# A nanobody against a helical patch of a DUF3887 protein

A single glutamate, projecting from a helix, meets a tyrosine and a pair of arginines on the starting nanobody (VHH). It belongs to the target, a DUF3887 domain-containing protein from unclassified Alcaligenaceae. All structures here are models, and every verdict on binding is a prediction drawn from the modelled interface, not a measurement.

Target sequence: MTSSKSPALSLYRPSHMLYRLFGCLVLLAAFATAPMAQTGGTADQPIVQDLLESIAQNDYPRFISQGTPAFAEVGEPQFTQVANTVSPRLQQGYTVQYLGNLQQQGLDISVWKVSFADQGDDLLATLNVREGRVGGFFLR

Starting nanobody: DVQLQASGGGSVQAGGSLRLSCVASQNISRFYAMGWYRQVPGSQRERVALISGKMAEYAGSVEGRFTISRDNAKNSIYLQMNNLKPEDSAVYYCRAIGKKTYWGQGTQVTVSS

The two are predicted to dock like this:
């Protein structure tokens, strides 16, 4: 019974508006040809940090507060299970390192290495952001 | 605890419309999200539409035909289903996602060719 947690790609459409530096000034602003500002890169780091802190504090409301409607399908019991597993390690200290971006099914996914102060195994985190909201976050 | 009462199902011809309602026994502003799922016998429930605040998301098979909405004053969400197709036939369940997940009893939608 896990297929229902996949975010529906079908509703998300890129905005047609190019992200512009305020064009009241002279041109020479390069026209970025993408119709929507890309998510990903190190710009996602504050979001990744907030999500990891929510897990570290076992704070489900905070975890889903910036999510899309589908992100809330994670459910608190499932979240708590993950938090019980990794919260002790997160609370001892961790760092995140940006590894790159993926394109999958129209989603722009940032990829992060989570390293722990306990010097145990690293985790992989992936994040996609849609319309300013968290569409998916996974730890592996 | 929280009860969800779904209604508005029925039989219609293909191309027709139905409007489903789901009334919660508590203030719906306390839920993180609410939505509609459907189930055909022998299959898993599948997501149809979800709403959180003013943001709505739809399954690809219903996008452009179905519209979810909420009315906080009536503690209700609605699903307007237009241009119904036989494959839309199912039991429709409303769901509220809060600290726990809550399900309504379901309402049957039957679309004949």
């Amino acid at each position: 019974m896990t297929s229902s947690k996949s975010p529906a790609l079908s509703l998300y459409r890129p905005s047609h508006m190019l992200y512009r530096l305020f064009g009241c000034l002279v041109l020479l602003a390069a026209f970025a040809t993408a119709p929507m500002a890309q998510t990903g890169g190190t710009a996602d780091q504050p979001i990744v940090q907030d999500l990891l802190e929510s897990i570290a504090q076992n704070d489900y409301p905070r975890f889903i507060s910036q999510g899309t409607p589908a992100f809330a399908e994670v459910g608190e019991p499932q979240f708590t299970q993950v938090a019980n597993t990794v919260s002790p390690r997160l609370q001892q200290g961790y760092t995140v390192q940006y590894l790159g971006n993926l394109q999958q099914q129209g989603l722009d996914i940032s990829v992060w290495k989570v390293s722990f102060a306990d010097q145990g195994d690293d985790l992989l985190a992936t994040l996609n952001v849609r319309e300013g909201r968290v569409g998916g976050f996974f730890l592996r | 605890d929280v009860q969800l009462q779904a209604s508005g199902g029925g039989s219609v011809q293909a191309g027709g419309s139905l409007r489903l309602s789901c009334v919660a026994s508590q203030n719906i502003s306390r839920f993180y999200a609410m939505g509609w799922y459907r189930q055909v016998p022998g299959s898993q429930r599948e997501r149809v539409a979800l709403i959180s605040g003013k943001m709505a998301e739809y399954a690809g098979s219903v996008e452009g035909r179905f519209t979810i909405s909420r009315d906080n004053a009536k503690n209700s969400i609605y699903l307007q289903m237009n241009n119904l197709k036989p494959e839309d036939s199912a039991v429709y369940y409303c769901r509220a996602i809060g600290k726990k997940t809550y399900w309504g009893q379901g309402t049957q939608v039957t679309v004949s060719s």

Numbering runs sequentially along each chain, without an antibody scheme. The glutamate is target Glu73, which forms a hydrogen bond with binder Tyr37 and salt bridges with binder Arg47 and Arg95. Beside it, target Pro69 and Ala70 face the binder's CDR2, while target Tyr60 and Ile64 meet Tyr32 of CDR1. Each variant is made from, and compared with, the best design so far, called the parent.

## CDR3 near target Tyr60

The G98H variant replaces a CDR3 glycine that only grazes target Tyr60. The mutation is predicted to be harmless, with no clear gain, and the parent is kept. Although the binder shifts, histidine also just brushes Tyr60, so the added ring seems to find little to engage.

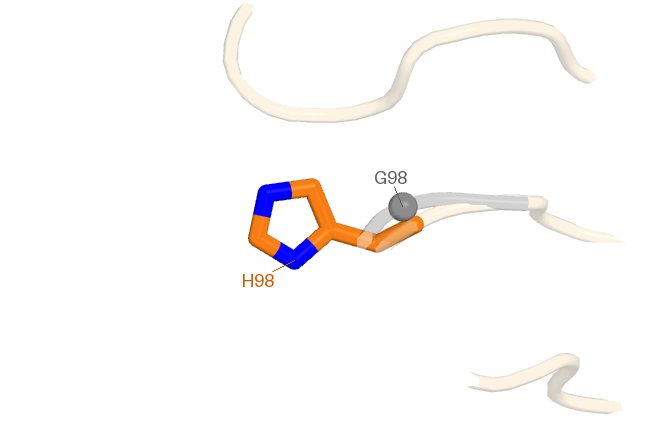
Binder mutation G98H, with the old residue in gray and the new in orange; target residues, blue in these close-ups, are too distant to be drawn here. Dashes in these pictures mark polar contacts in a single prediction; the text goes by what most predictions agree on, which may be fewer bonds.

## CDR2 around target Pro69

G53K/M55H/E57D alters CDR2, where Gly53 has no stable partner and Met55 lies against target Thr68, Pro69, Glu131 and Arg133. Binder Glu57 rests on Pro69, hydrogen-bonds to the Ala70 backbone and pairs with target Arg130. The combination is predicted to be tolerated, but brings no advance and is set aside. Lys53 finds no partner, His55 retains Pro69 and Arg133, and the shorter Asp57 keeps only Pro69. In the shifted pose, binder Tyr32 and Lys99 gain a hydrogen bond and a salt bridge, respectively, with target Glu76, which may offset the losses.

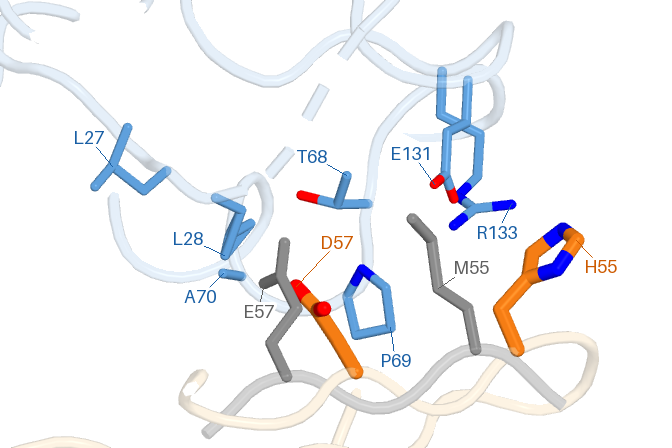
The binder's M55H and E57D mutations, with target residues including Thr68, Pro69, Ala70, Glu131 and Arg133.

Binder Leu50 sits against target Pro69, Ala70 and Glu73, and L50E gives it a negative charge. This is predicted to be severely damaging, and the parent stands. No reliable pose emerges. A carboxylate here would probably lose water against the nonpolar proline and alanine while being repelled by Glu73.

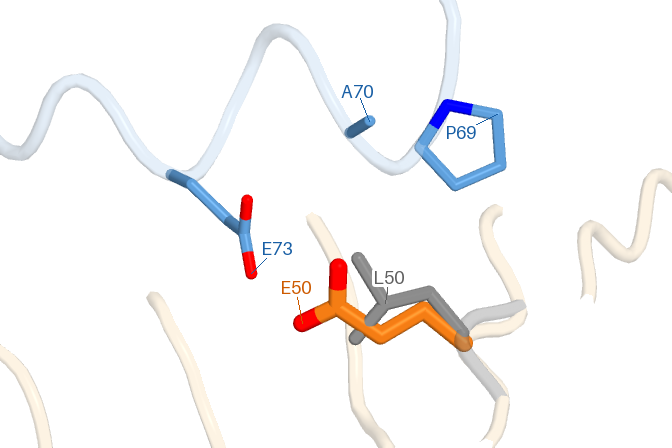
L50E superimposed on the parent's pose, beside target Pro69, Ala70 and Glu73.

S52N lengthens a small polar CDR2 residue that contacts target Pro69. The variant is predicted to be advantageous and becomes the parent. Asn52 stays on Pro69 and adds a hydrogen bond to the backbone of target Gly67, while a shift brings binder Lys54 against target Arg133. The amide plausibly reaches loop backbone that the shorter serine cannot.

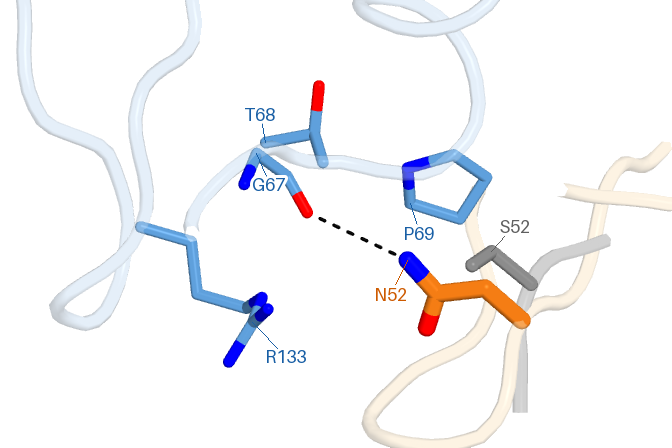
S52N with target Gly67, Thr68, Pro69 and Arg133.

In L50H, an imidazole replaces the binder leucine that covers target Pro69, Ala70 and Glu73. The change is predicted to be very harmful and is dropped. The complex cannot be modelled with confidence. Histidine is often uncharged, so charge repulsion is unlikely to be this position's only constraint: a rigid, polar ring also appears ill suited.

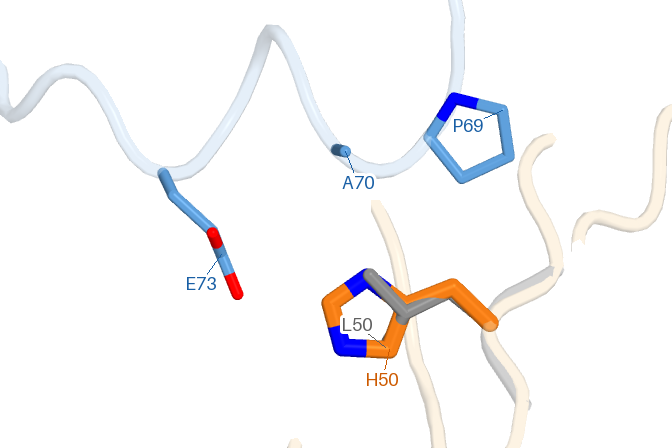
L50H overlaid on the parent's pose, with target Pro69, Ala70 and Glu73.

## The CDR2 tip and target Arg133

K54N removes the binder lysine now resting against target Arg133. It is predicted to be harmless without being helpful, so Lys54 stays. Asn54 makes no lasting contact, which suggests that the meeting of these positively charged side chains contributes little.

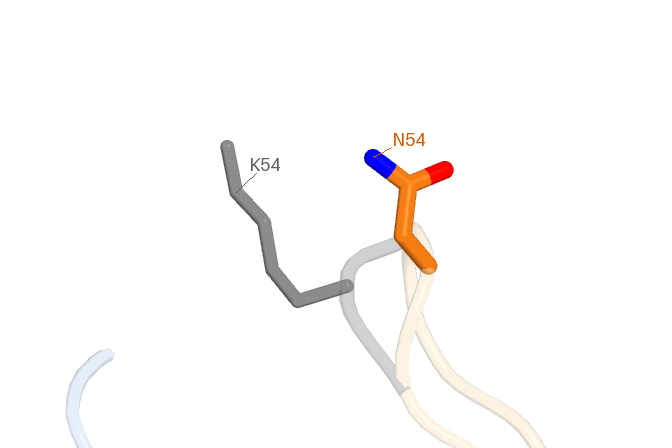
K54N with the parent laid onto the variant's pose, and no target residue near enough to be shown.

Its neighbour Met55 touches target Thr68, Pro69 and Arg133, and M55E makes it acidic. This mutation is predicted to be helpful and is carried forward alongside S52N. Glu55 keeps Pro69 and forms a salt bridge with Arg133, on a target strand. Charge complementarity is the likely benefit, though the whole pose adjusts. Binder Tyr32 gains a hydrogen bond to target Glu76, binder Lys54 gains one to the target Ser65 backbone, and binder Arg47 meets target Ala70. Binder Ala33 and Glu57 lose their packing against Pro69 and Thr68, respectively.

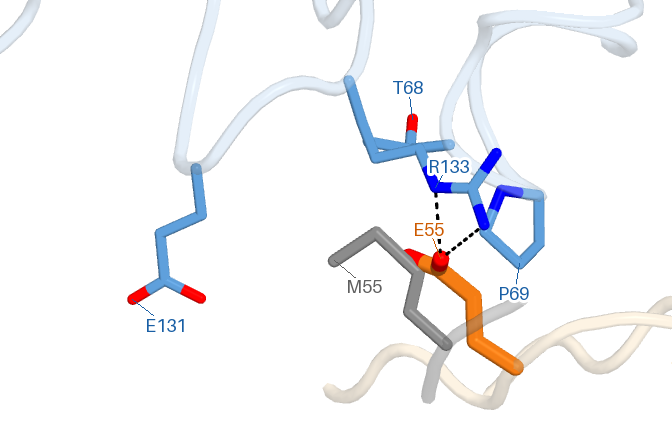
M55E among target Thr68, Pro69, Glu131 and Arg133.

## CDR3 at the rim

G98H is now applied to a parent in which Gly98 has no consistent target contact. Here it is predicted to be damaging, and glycine is retained. His98 has no consistent contact either, so the contacts do not explain the loss. The same mutation can evidently fare differently in different parents.

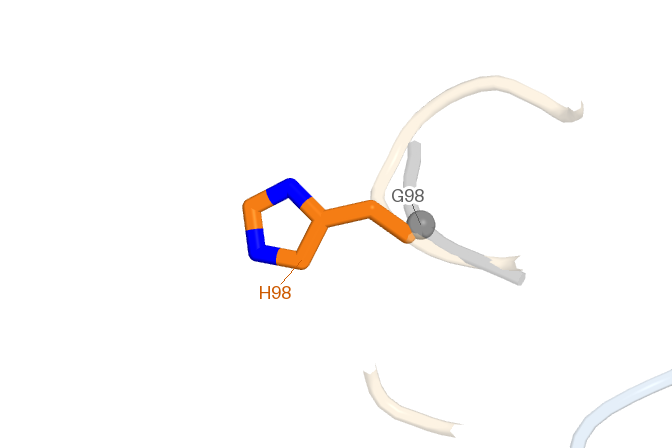
G98H in the S52N/M55E background, with no target residue within drawing range.

## The surface from target Gly67 to Glu73

L50F puts a larger hydrophobic side chain in place of the binder leucine on target Pro69, Ala70 and Glu73. The prediction is that this is harmful, and the parent is unchanged. Phe50 touches the same residues, but the binder moves and its Lys54 comes away from target Arg133. Nonpolar character alone seems insufficient, perhaps because a broad ring fits less snugly than a branched chain.

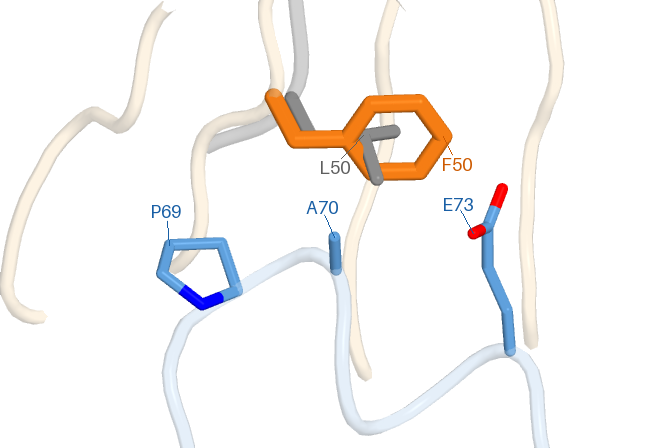
L50F against target Pro69, Ala70 and Glu73.

Binder Asn52, which in this parent simply rests on target Pro69, becomes aromatic in N52F. The variant is predicted to be highly damaging and is discarded. It yields no dependable pose. Since serine and asparagine are both accommodated, phenylalanine is probably too bulky, and its side chain cannot hydrogen-bond to the nearby target loop.

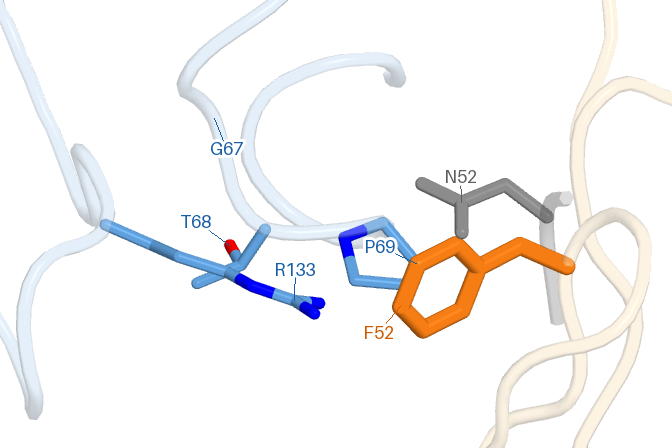
N52F beside target Gly67, Thr68, Pro69 and Arg133.

L50I/I51T/G98H changes the binder leucine on target Pro69, Ala70 and Glu73, an isoleucine that skims Pro69, and the CDR3 glycine that lacks a partner. Together these mutations are predicted to be advantageous, and all enter the new parent. Ile50 covers Pro69 and Ala70 but leaves Glu73, Thr51 still skims Pro69, and His98 grazes target Glu76. As the pose shifts, binder Lys54 loses its bond to target Ser65 and moves away from the like-charged Arg133. Relief of that repulsion or a better fit at position 50 could contribute, but no single mutation can be credited.

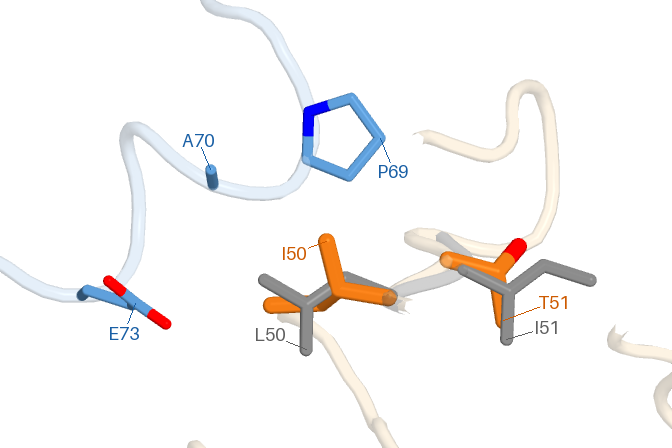
L50I and I51T near target Pro69, Ala70 and Glu73, with the previous parent laid onto the new pose.

I50V shortens, by one carbon, the binder isoleucine lying on target Pro69 and Ala70. Even this modest trim is predicted to be harmful, so Ile50 remains. Val50 reaches only Pro69, and in the altered pose binder Arg47 no longer packs against target Glu73. Valine appears too small to fill the space.

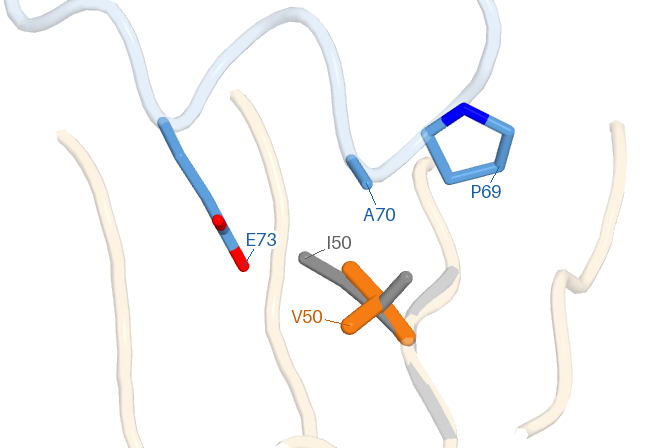
I50V with target Pro69, Ala70 and Glu73, the parent being overlaid on the variant's pose.

## CDR1 and the flanks of CDR2

Binder Tyr32 lies against target Tyr60 and Ile64 and hydrogen-bonds to target Glu76. Its replacement in Y32M is predicted to be strongly damaging and is not adopted. Met32 holds only Tyr60. The binder also shifts, breaking the hydrogen bond from its Glu57 to target Thr68 and the salt bridge from its Lys99 to Glu76. Tyrosine probably suits this spot because it combines a broad ring for the hydrophobic residues with a hydroxyl for the acid.

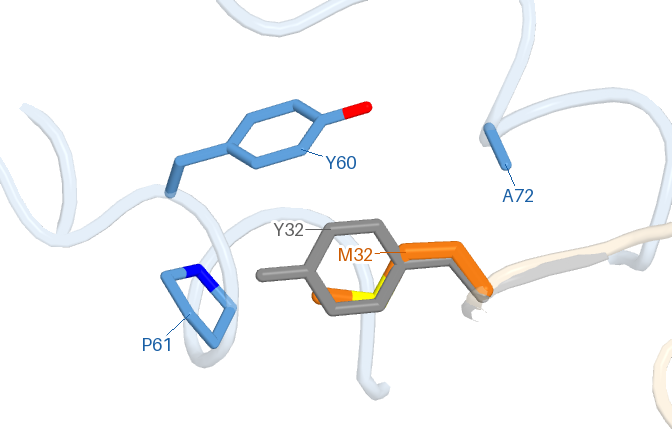
Y32M near target Tyr60, Pro61 and Ala72, with the parent superimposed on the variant's pose.

Y32R/I50Y/A56L replaces the same tyrosine, the isoleucine on target Pro69 and Ala70, and a CDR2 alanine that lightly touches Pro69. The set is predicted to be extremely harmful, and the parent is kept. With no trustworthy pose, the cause cannot be assigned, although losing the ring at binder position 32 and adding one at 50 both echo earlier unfavorable variants.

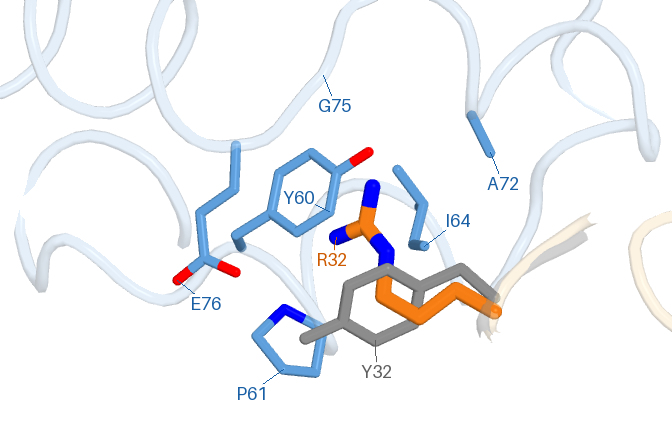
Y32R laid onto the parent's pose, with target residues including Tyr60, Ile64 and Glu76.

Y58W enlarges a CDR2 aromatic residue that has no regular contact with the target. It is predicted to be tolerated, with no real change, and Tyr58 stays. Trp58 likewise remains clear of the target, which probably explains the indifference.

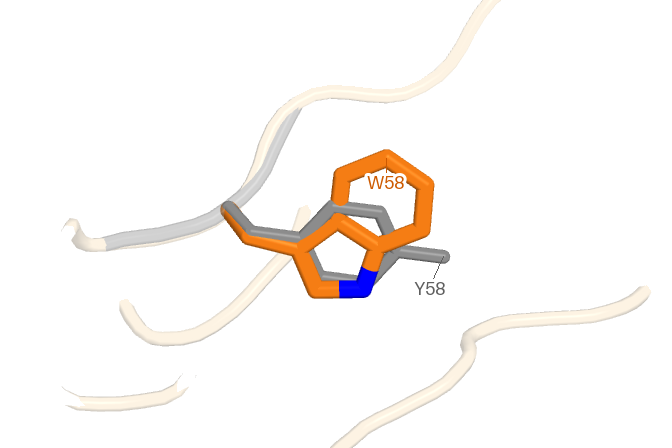
Y58W with the parent placed on the variant's pose, and no target residue close enough to appear.

## What the target asks of a binder

The best design carries L50I/I51T/S52N/M55E/G98H. Its interface is modelled with confidence, and it is predicted to bind far better than the starting nanobody.

Final nanobody: DVQLQASGGGSVQAGGSLRLSCVASQNISRFYAMGWYRQVPGSQRERVAITNGKEAEYAGSVEGRFTISRDNAKNSIYLQMNNLKPEDSAVYYCRAIHKKTYWGQGTQVTVSS

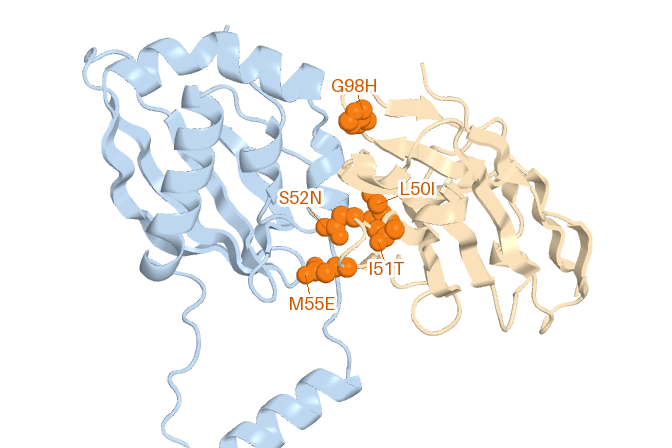
The final complex, with the target in pale blue, the binder in pale orange and side chains that differ from the start as orange spheres.

The predictions favor a binder that covers target Pro69 and Ala70 closely and complements the surrounding charges. Binder position 50 suits a medium-sized aliphatic side chain, isoleucine or leucine. Position 52 suits a compact polar residue, with asparagine preferred to serine, and position 55 a glutamate facing target Arg133. Tyrosine is favored at position 32, where it spans target Tyr60, Ile64 and Glu76, with binder Lys99 also pairing with that acid.

Binder Tyr37, Arg47, Arg95 and Ile97 surround target Glu73 in both the starting and final models, but they are never mutated, so their importance is inferred from contacts alone. Binder Glu57 hydrogen-bonds to target Thr68 and Ala70, although a variant containing aspartate there is tolerated. Positions 54 and 58 accept the substitutions tried, and histidine at 98 depends on its background.

The models argue against an acid, a ring or a side chain as short as valine at binder position 50, against a bulky aromatic at 52, and against giving up the tyrosine at 32.